# Mutations in a nanobody designed against acylphosphatase

The target is the acylphosphatase of *Paucilactobacillus nenjiangensis*.

Target sequence: MESIKITVTGRVQHVGFRWSVASLAQRLNIKGFVKNLPNGDVYIEAEGPTSMIAEFTKRVQNGPTPLASVEYVDVVNQPLQSFIDFQIR

Starting nanobody, numbered sequentially along the chain: QVQLVESGGGLVQAGGSLRLSCAASGFTSSIRMIWWYRQAPGKEREWVAAILVEDGSTWYADSVKGRFTISRDNAKNTVYLQMNSLKPEDTAVYYCNVLTLGPSGSVKLYWGQGTQVTVSA

Predicted structure:
Amino acid sequence: MESIKITVTGRVQHVGFRWSVASLAQRLNIKGFVKNLPNGDVYIEAEGPTSMIAEFTKRVQNGPTPLASVEYVDVVNQPLQSFIDFQIR
Amino acid sequence: QVQLVESGGGLVQAGGSLRLSCAASGFTSSIRMIWWYRQAPGKEREWVAAILVEDGSTWYADSVKGRFTISRDNAKNTVYLQMNSLKPEDTAVYYCNVLTLGPSGSVKLYWGQGTQVTVSA
Repeated sequence: MESIKITVTGRVQHVGFRWSVASLAQRLNIKGFVKNLPNGDVYIEAEGPTSMIAEFTKRVQNGPTPLASVEYVDVVNQPLQSFIDFQIR
Repeated sequence: QVQLVESGGGLVQAGGSLRLSCAASGFTSSIRMIWWYRQAPGKEREWVAAILVEDGSTWYADSVKGRFTISRDNAKNTVYLQMNSLKPEDTAVYYCNVLTLGPSGSVKLYWGQGTQVTVSA
């Protein structure tokens, strides 16, 4: 089990990004949340099996929707948060 | 019971048109986003089109842009995929995929059983 914080920079708001991230999280059984930041970035906390977290991160970096343009992804490990579901905040 | 039922698939000649429907029933949480995906034989399932319920925004994969149109009928709780100028490469099982949002912000994802589209040369 691994827990990470992800900040996504680019053309990532108003392009269905949060909903696509949530869809991906459900498919990979990832728990956590996603939210828009005031500066135009998207912030994610993701928790799950290490292999699923790796796949999740890879797909987020590649853009989970064709309209998103991911320029930069910052990933930081964190202690397990014991999330029970995935939310959009 | 929660159900997603796709319909409207079939056999059509290249250049033809089909309209797929995805009828949603039994949902108690708010449907917020709907996708169409497709899976061709021997390939992974791929995204085709999406619609956001909130403002009606739509998105399309490059391979179908300009030929396919996703739409929604709020009164019937039904999502459509209008497919025009069909090509043999569009042959696949088409699935609708629905994301719901609960009162606490929790999300859930639902898949339909799929409808077959076959486009002959």

All structures and binding effects described here come from computation, and none has been measured.

## L101E

The CDR3 mutation L101E leaves predicted affinity about the same, and the starting design remains the parent, the best design so far. Glu101 packs against target Trp19 as the leucine does, plausibly through the methylene groups of its side chain. Elsewhere, binder Leu99 loses contact with target Ala22, and binder Leu109 with target Ser23.

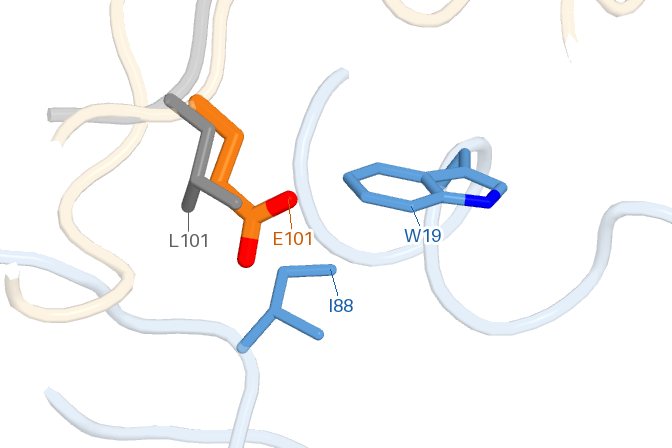
L101E near target Trp19 and Ile88, with the old side chain in gray, the new one in orange and target residues in blue. Throughout, dashed lines are the polar contacts of just the one model drawn; only those that persist from model to model count as bonds in the text.

## W35P and G105L

The candidate combining W35P in CDR1 and G105L in CDR3 is predicted to bind worse and is set aside. In the parent, Trp35 rests on target Ser23, and the Gly105 backbone hydrogen-bonds to that of target Ile88. The candidate cannot be placed reliably, so its contacts are unknown. Proline may disturb the strand around position 35, and leucine may restrict the loop.

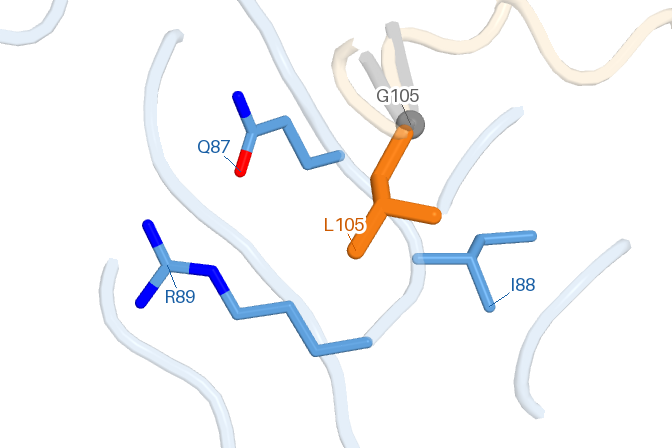
G105L beside target Gln87, Ile88 and Arg89.

## R32N and L52P

R32N in CDR1 together with L52P in CDR2 is expected to reduce affinity, and the parent stays. Both original side chains lie against target Trp19. Shorter replacements could leave that ring less covered, and proline could distort CDR2, but the binding geometry is too uncertain to test either idea.

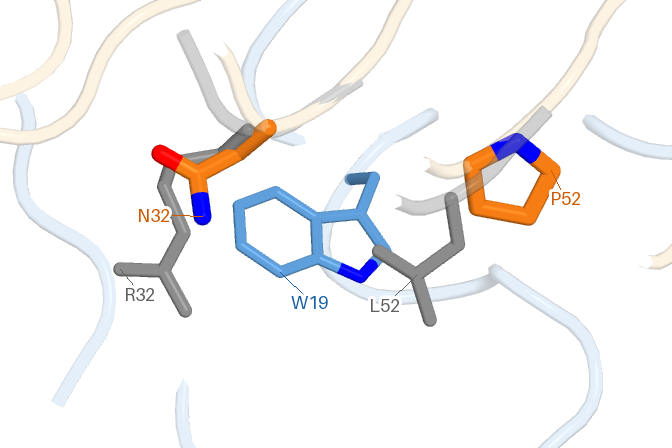
R32N and L52P around target Trp19.

## M33Y and L99R

With M33Y in CDR1 and L99R in CDR3, predicted affinity decreases sharply, and neither is kept. The parent's Met33 touches target Trp19, while its Leu99 sits on Trp19, Ala22 and Ser23 of the target helix. No dependable model of the new complex emerges. A rigid ring and a long, charged side chain may fit poorly in this largely nonpolar patch.

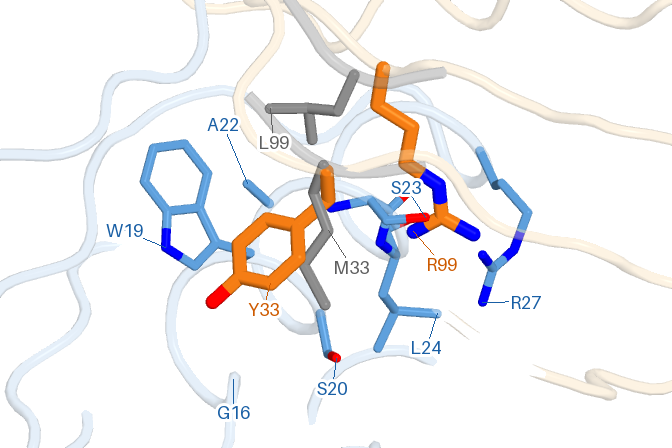
M33Y and L99R laid onto the parent's pose, near target Trp19, Ala22, Ser23 and Arg27.

## G105W

The G105W candidate is expected to be a weaker binder than the parent and is dropped. Its position on the target is unresolved, as is the fate of the backbone hydrogen bond from binder residue 105 to target Ile88. Because the mutation is made alone, it suggests that this part of CDR3 benefits from the small size or backbone freedom of glycine.

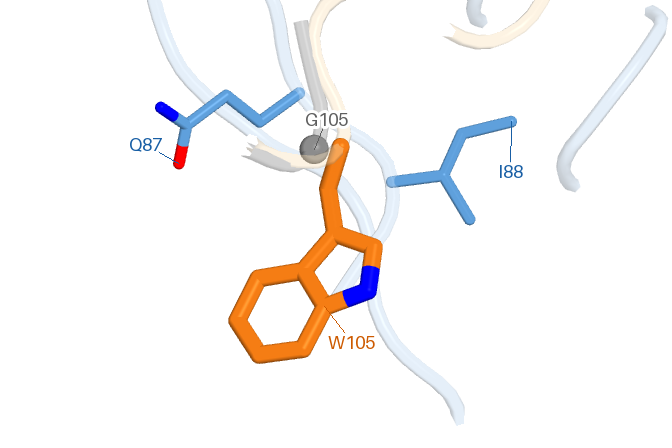
G105W next to target Gln87 and Ile88.

## W35Q and S104N

W35Q in CDR1 with S104N in CDR3 is expected to enhance affinity greatly, and this candidate becomes the parent. Where Trp35 only packs on target Ser23, Gln35 hydrogen-bonds to it, giving the small polar residue a polar partner. Asn104, like the serine before it, only grazes target Gln87.

The gain comes despite losing the hydrogen bond from framework Tyr37 to target Arg27 and the contact of binder Leu109 with target Ser23. The contacts point toward Gln35, but the two mutations are not separated.

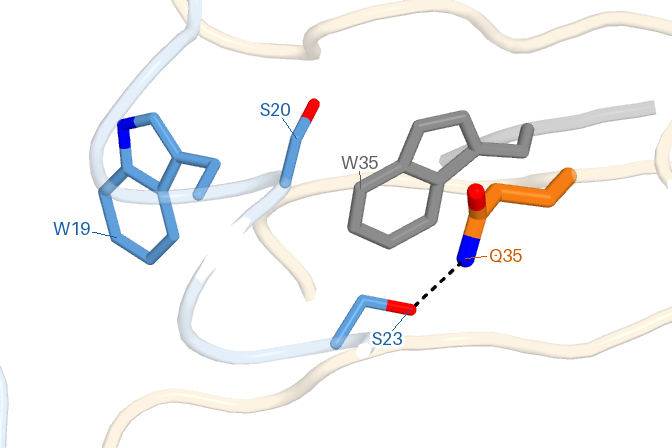
W35Q facing target Trp19, Ser20 and Ser23.

## G105T and S106H

The adjacent CDR3 mutations G105T and S106H are predicted to bind much worse, so the parent is retained. In the parent, Gly105 pairs with the backbone of target Ile88, and Ser106 hydrogen-bonds to target Asp85. A branched threonine and a bulkier histidine may upset this close approach, although the candidate gives no trustworthy arrangement to inspect.

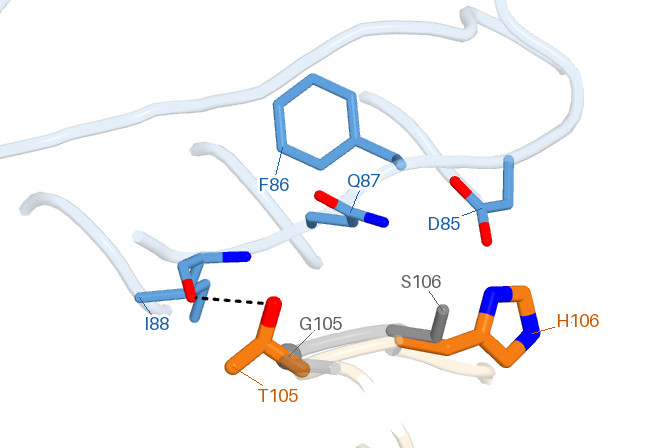
G105T and S106H along target Asp85, Phe86, Gln87 and Ile88.

## N104G and K108D

Predicted affinity decreases when CDR3 receives N104G and K108D, and both are discarded. Before and after, binder residue 104 only brushes target Gln87, and binder residue 108 only brushes target Gln26. Direct contacts therefore do not explain the loss. Added loop flexibility or the charge reversal could contribute.

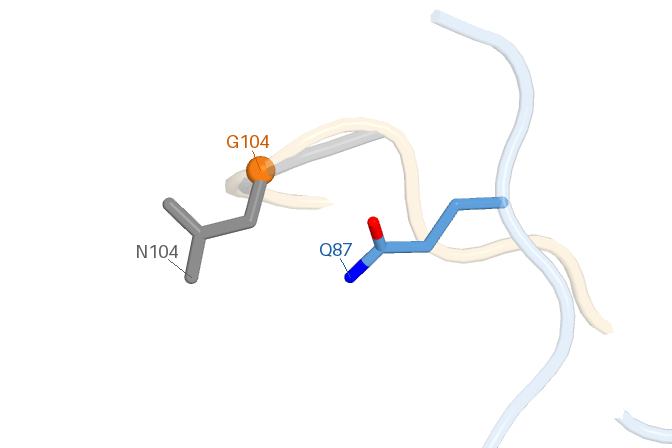
N104G near target Gln87.

## Q35W and N104D

Q35W in CDR1 with N104D in CDR3 ranks far lower than the parent, which stays in place. Restoring tryptophan removes the amide that hydrogen-bonds to target Ser23, while aspartate adds a negative charge at the fringe near target Gln87. The new contacts cannot be established. The result agrees with a preference for glutamine at binder position 35, but position 104 again changes alongside it.

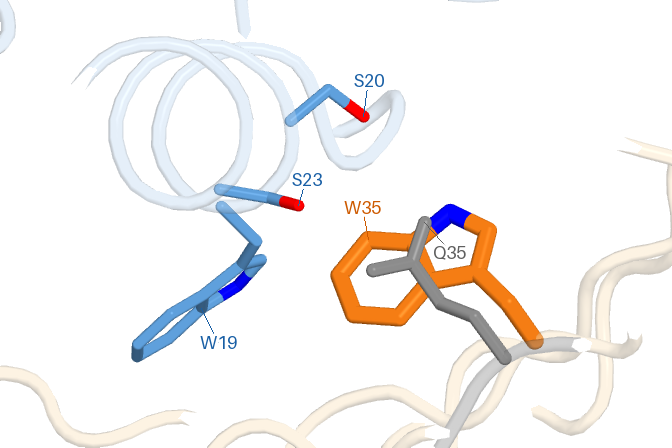
Q35W beside target Trp19, Ser20 and Ser23.

## S106N and V107Q

The candidate with S106N and V107Q in CDR3 is expected to be a much weaker binder and is not pursued. The parent's Ser106 hydrogen-bonds to target Asp85. Its Val107 nestles among target Ala22, Gln26, Phe86 and Ile88 and pairs with the Phe86 backbone. Glutamine would bring a polar amide into this mostly hydrophobic site, a plausible cost, though the complex is too poorly defined to assign the loss.

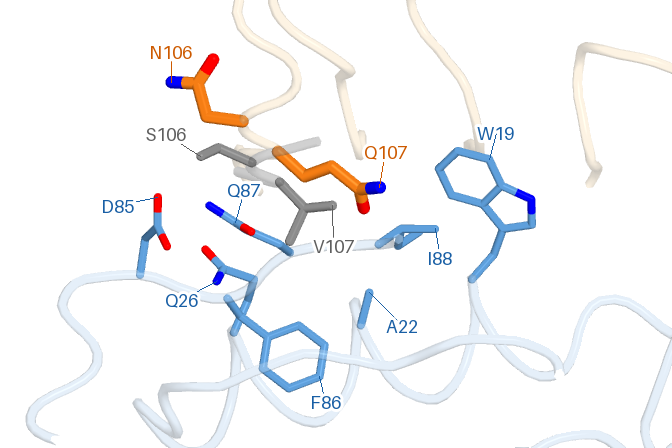
S106N and V107Q laid onto the parent's pose, near target Ala22, Gln26, Asp85, Phe86 and Ile88.

## L101G

On its own, L101G in CDR3 is expected to reduce affinity substantially, and it is rejected. Leu101 has only slight contact with target Trp19 in this parent, as does the glycine, and binder Asn104 even gains a backbone hydrogen bond to target Ile88. These contacts do not account for the drop. Since glutamate was tolerated earlier, CDR3 may need a side chain here to hold its shape, rather than leucine specifically.

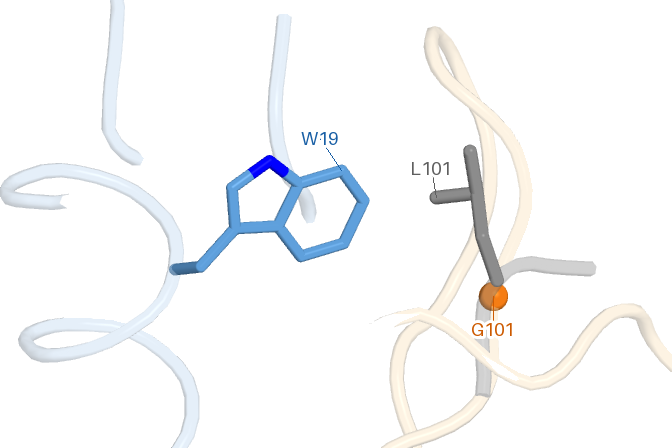
L101G near target Trp19.

## R32G

Predicted affinity increases with R32G in CDR1, and the mutation is carried forward into a new parent. Arg32 lies against target Trp19, whereas Gly32 scarcely reaches it. Binder Tyr37 regains its hydrogen bond to target Arg27, while binder Val107 loses packing on target Phe86 and binder Leu109 on target Arg27. Removing the long, charged side chain may let the nanobody settle more favorably, but the mixed contact changes leave the cause open.

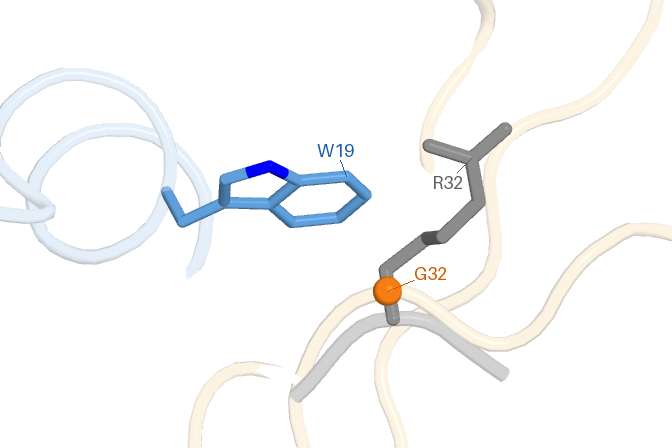
R32G beside target Trp19.

## T58D and L101Q

The candidate carrying T58D in CDR2 and L101Q in CDR3 is expected to be a stronger binder and takes over as the parent. Gln101 preserves the packing on target Trp19 that leucine makes in the parent, and adds a hydrogen bond to the backbone of target Ile88. Binder Val107 also comes to rest on Trp19. Thr58 has no persistent target contact, and Asp58 just skims target Leu67.

Glutamine plausibly suits position 101 because its methylene groups can cover the ring while its amide reaches the backbone, although its effect is not isolated from that of T58D.

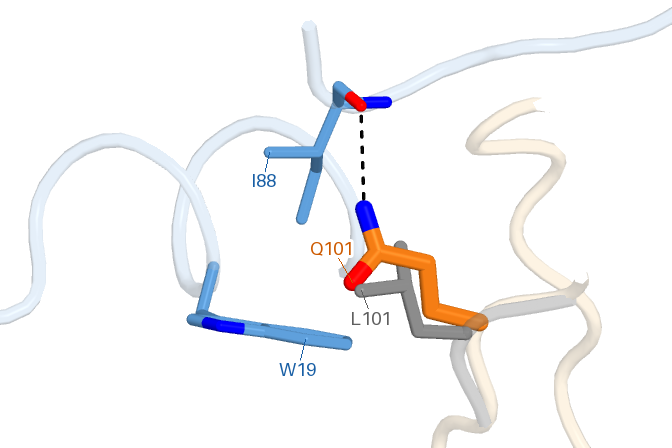
L101Q with target Trp19 and Ile88.

## W59I and V107L

Combining W59I in CDR2 with V107L in CDR3 ranks far lower, and the parent is unchanged. Trp59 spans target Thr65, Pro66 and Leu67 and hydrogen-bonds to Thr65. The smaller Ile59, with no polar side-chain group, keeps only the packing on Thr65 and Pro66.

Leu107 retains the valine's packing on target Trp19, Ala22, Gln26 and Ile88 and adds Phe86, but its backbone no longer hydrogen-bonds to target Gln26 or Phe86. The longer side chain may push the loop out of register. Either mutation could contribute to the loss.

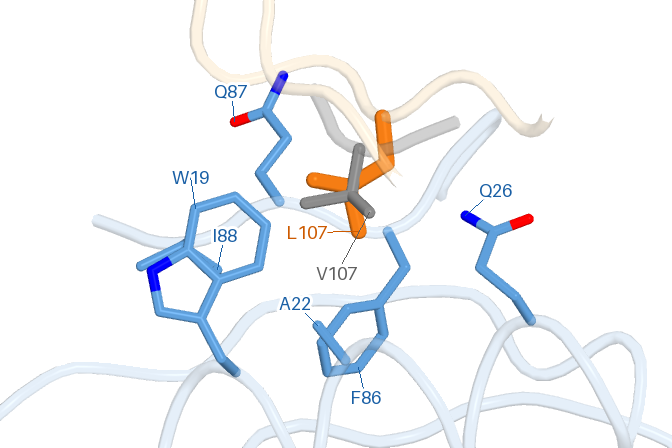
V107L among target Trp19, Ala22, Gln26, Phe86 and Ile88.

## L99E

The CDR3 mutant L99E is predicted to bind far worse than the parent and is abandoned. Glu99 still touches target Trp19 and Ser23 and adds a hydrogen bond to the Ser23 backbone, but it loses the leucine's contact with target Ala22. Binder Val107 trades packing on target Trp19 for Gln87. Burying a charge here probably costs more than the hydrogen bond returns, which also fits the earlier candidate containing Arg99.

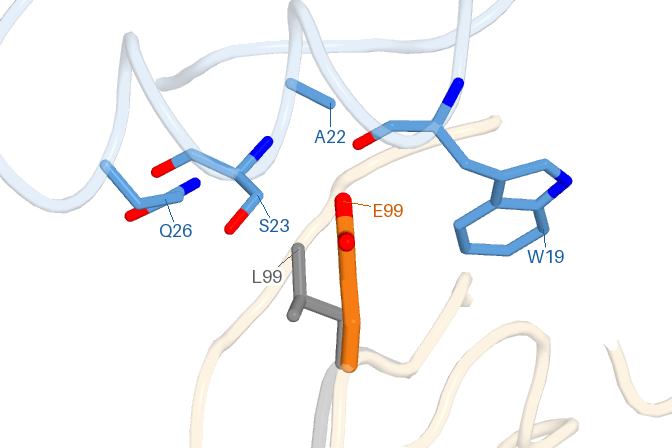
L99E against target Trp19, Ala22, Ser23 and Gln26.

## G32F and L52H

G32F in CDR1 and L52H in CDR2 together are expected to reduce affinity markedly, so neither is adopted. Phe32 packs on target Trp19 and Ile88, unlike glycine, and His52 maintains the leucine's contact with Trp19. However, binder Leu99 loses Trp19, and binder Trp59 stops packing on target Thr65 and Pro66. The new rings may crowd Trp19 and displace better contacts nearby.

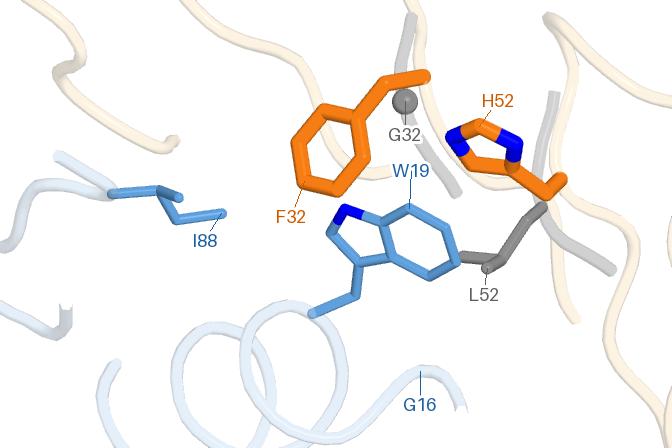
G32F and L52H around target Gly16, Trp19 and Ile88.

## Q35R and S106R

Introducing Q35R in CDR1 and S106R in CDR3 causes a large decrease in predicted affinity, and the parent stands. The mutations replace the hydrogen-bond partners of target Ser23 and Asp85, respectively. Arginine could in principle form a salt bridge with Asp85, but no reliable complex is obtained. The long side chains may simply not fit where the shorter ones do.

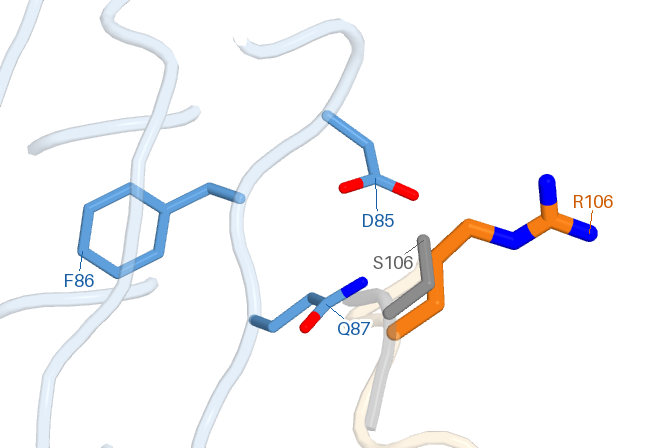
S106R near target Asp85, Phe86 and Gln87.

## Final design

The best design carries R32G, W35Q, T58D, L101Q and S104N. It is predicted to bind far better than the starting nanobody, and its interface is modelled with confidence.

Final sequence: QVQLVESGGGLVQAGGSLRLSCAASGFTSSIGMIQWYRQAPGKEREWVAAILVEDGSDWYADSVKGRFTISRDNAKNTVYLQMNSLKPEDTAVYYCNVLTQGPNGSVKLYWGQGTQVTVSA

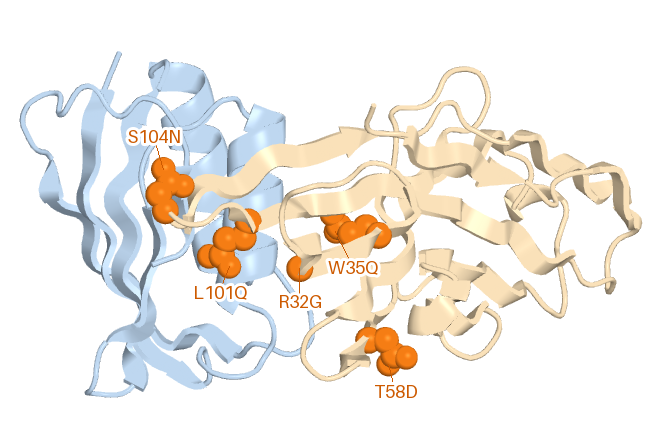
The whole final complex, with the target in pale blue, the binder in pale orange and side chains that differ from the start as orange spheres.

## What the target wants from a binder

The predictions favor uncharged, mostly nonpolar packing around target Trp19, supplied by binder Met33, Leu52, Leu99, Gln101 and Val107. Leucine suits position 99, and position 101 appears to need a side chain, with glutamine offering both packing and a hydrogen bond. Position 32 does better as glycine than as arginine. Farther along the helix, the favored design meets target Ser23 with Gln35, Arg27 with Tyr37, and Gln26 with Val107 and Leu109.

Along target Asp85 to Ile88, the models favor compact CDR3 residues that allow close hydrogen bonding: Gly105 to the Ile88 backbone, Ser106 to Asp85, and Val107 to the Phe86 backbone. On the target loop from Thr65 to Leu67, broad aromatic side chains provide the cover, with binder Trp59 across the loop and framework Trp47 on Pro66.

The predictions argue against a charge at binder position 99, glycine at 101 and bulk at 105. Less certainly, because the mutations come in pairs, they also disfavor proline at 35 or 52, arginine at 35, larger residues at 106 or 107, a smaller one at 59, and extra rings around target Trp19. An added contact does not by itself raise predicted affinity, especially when established contacts are lost.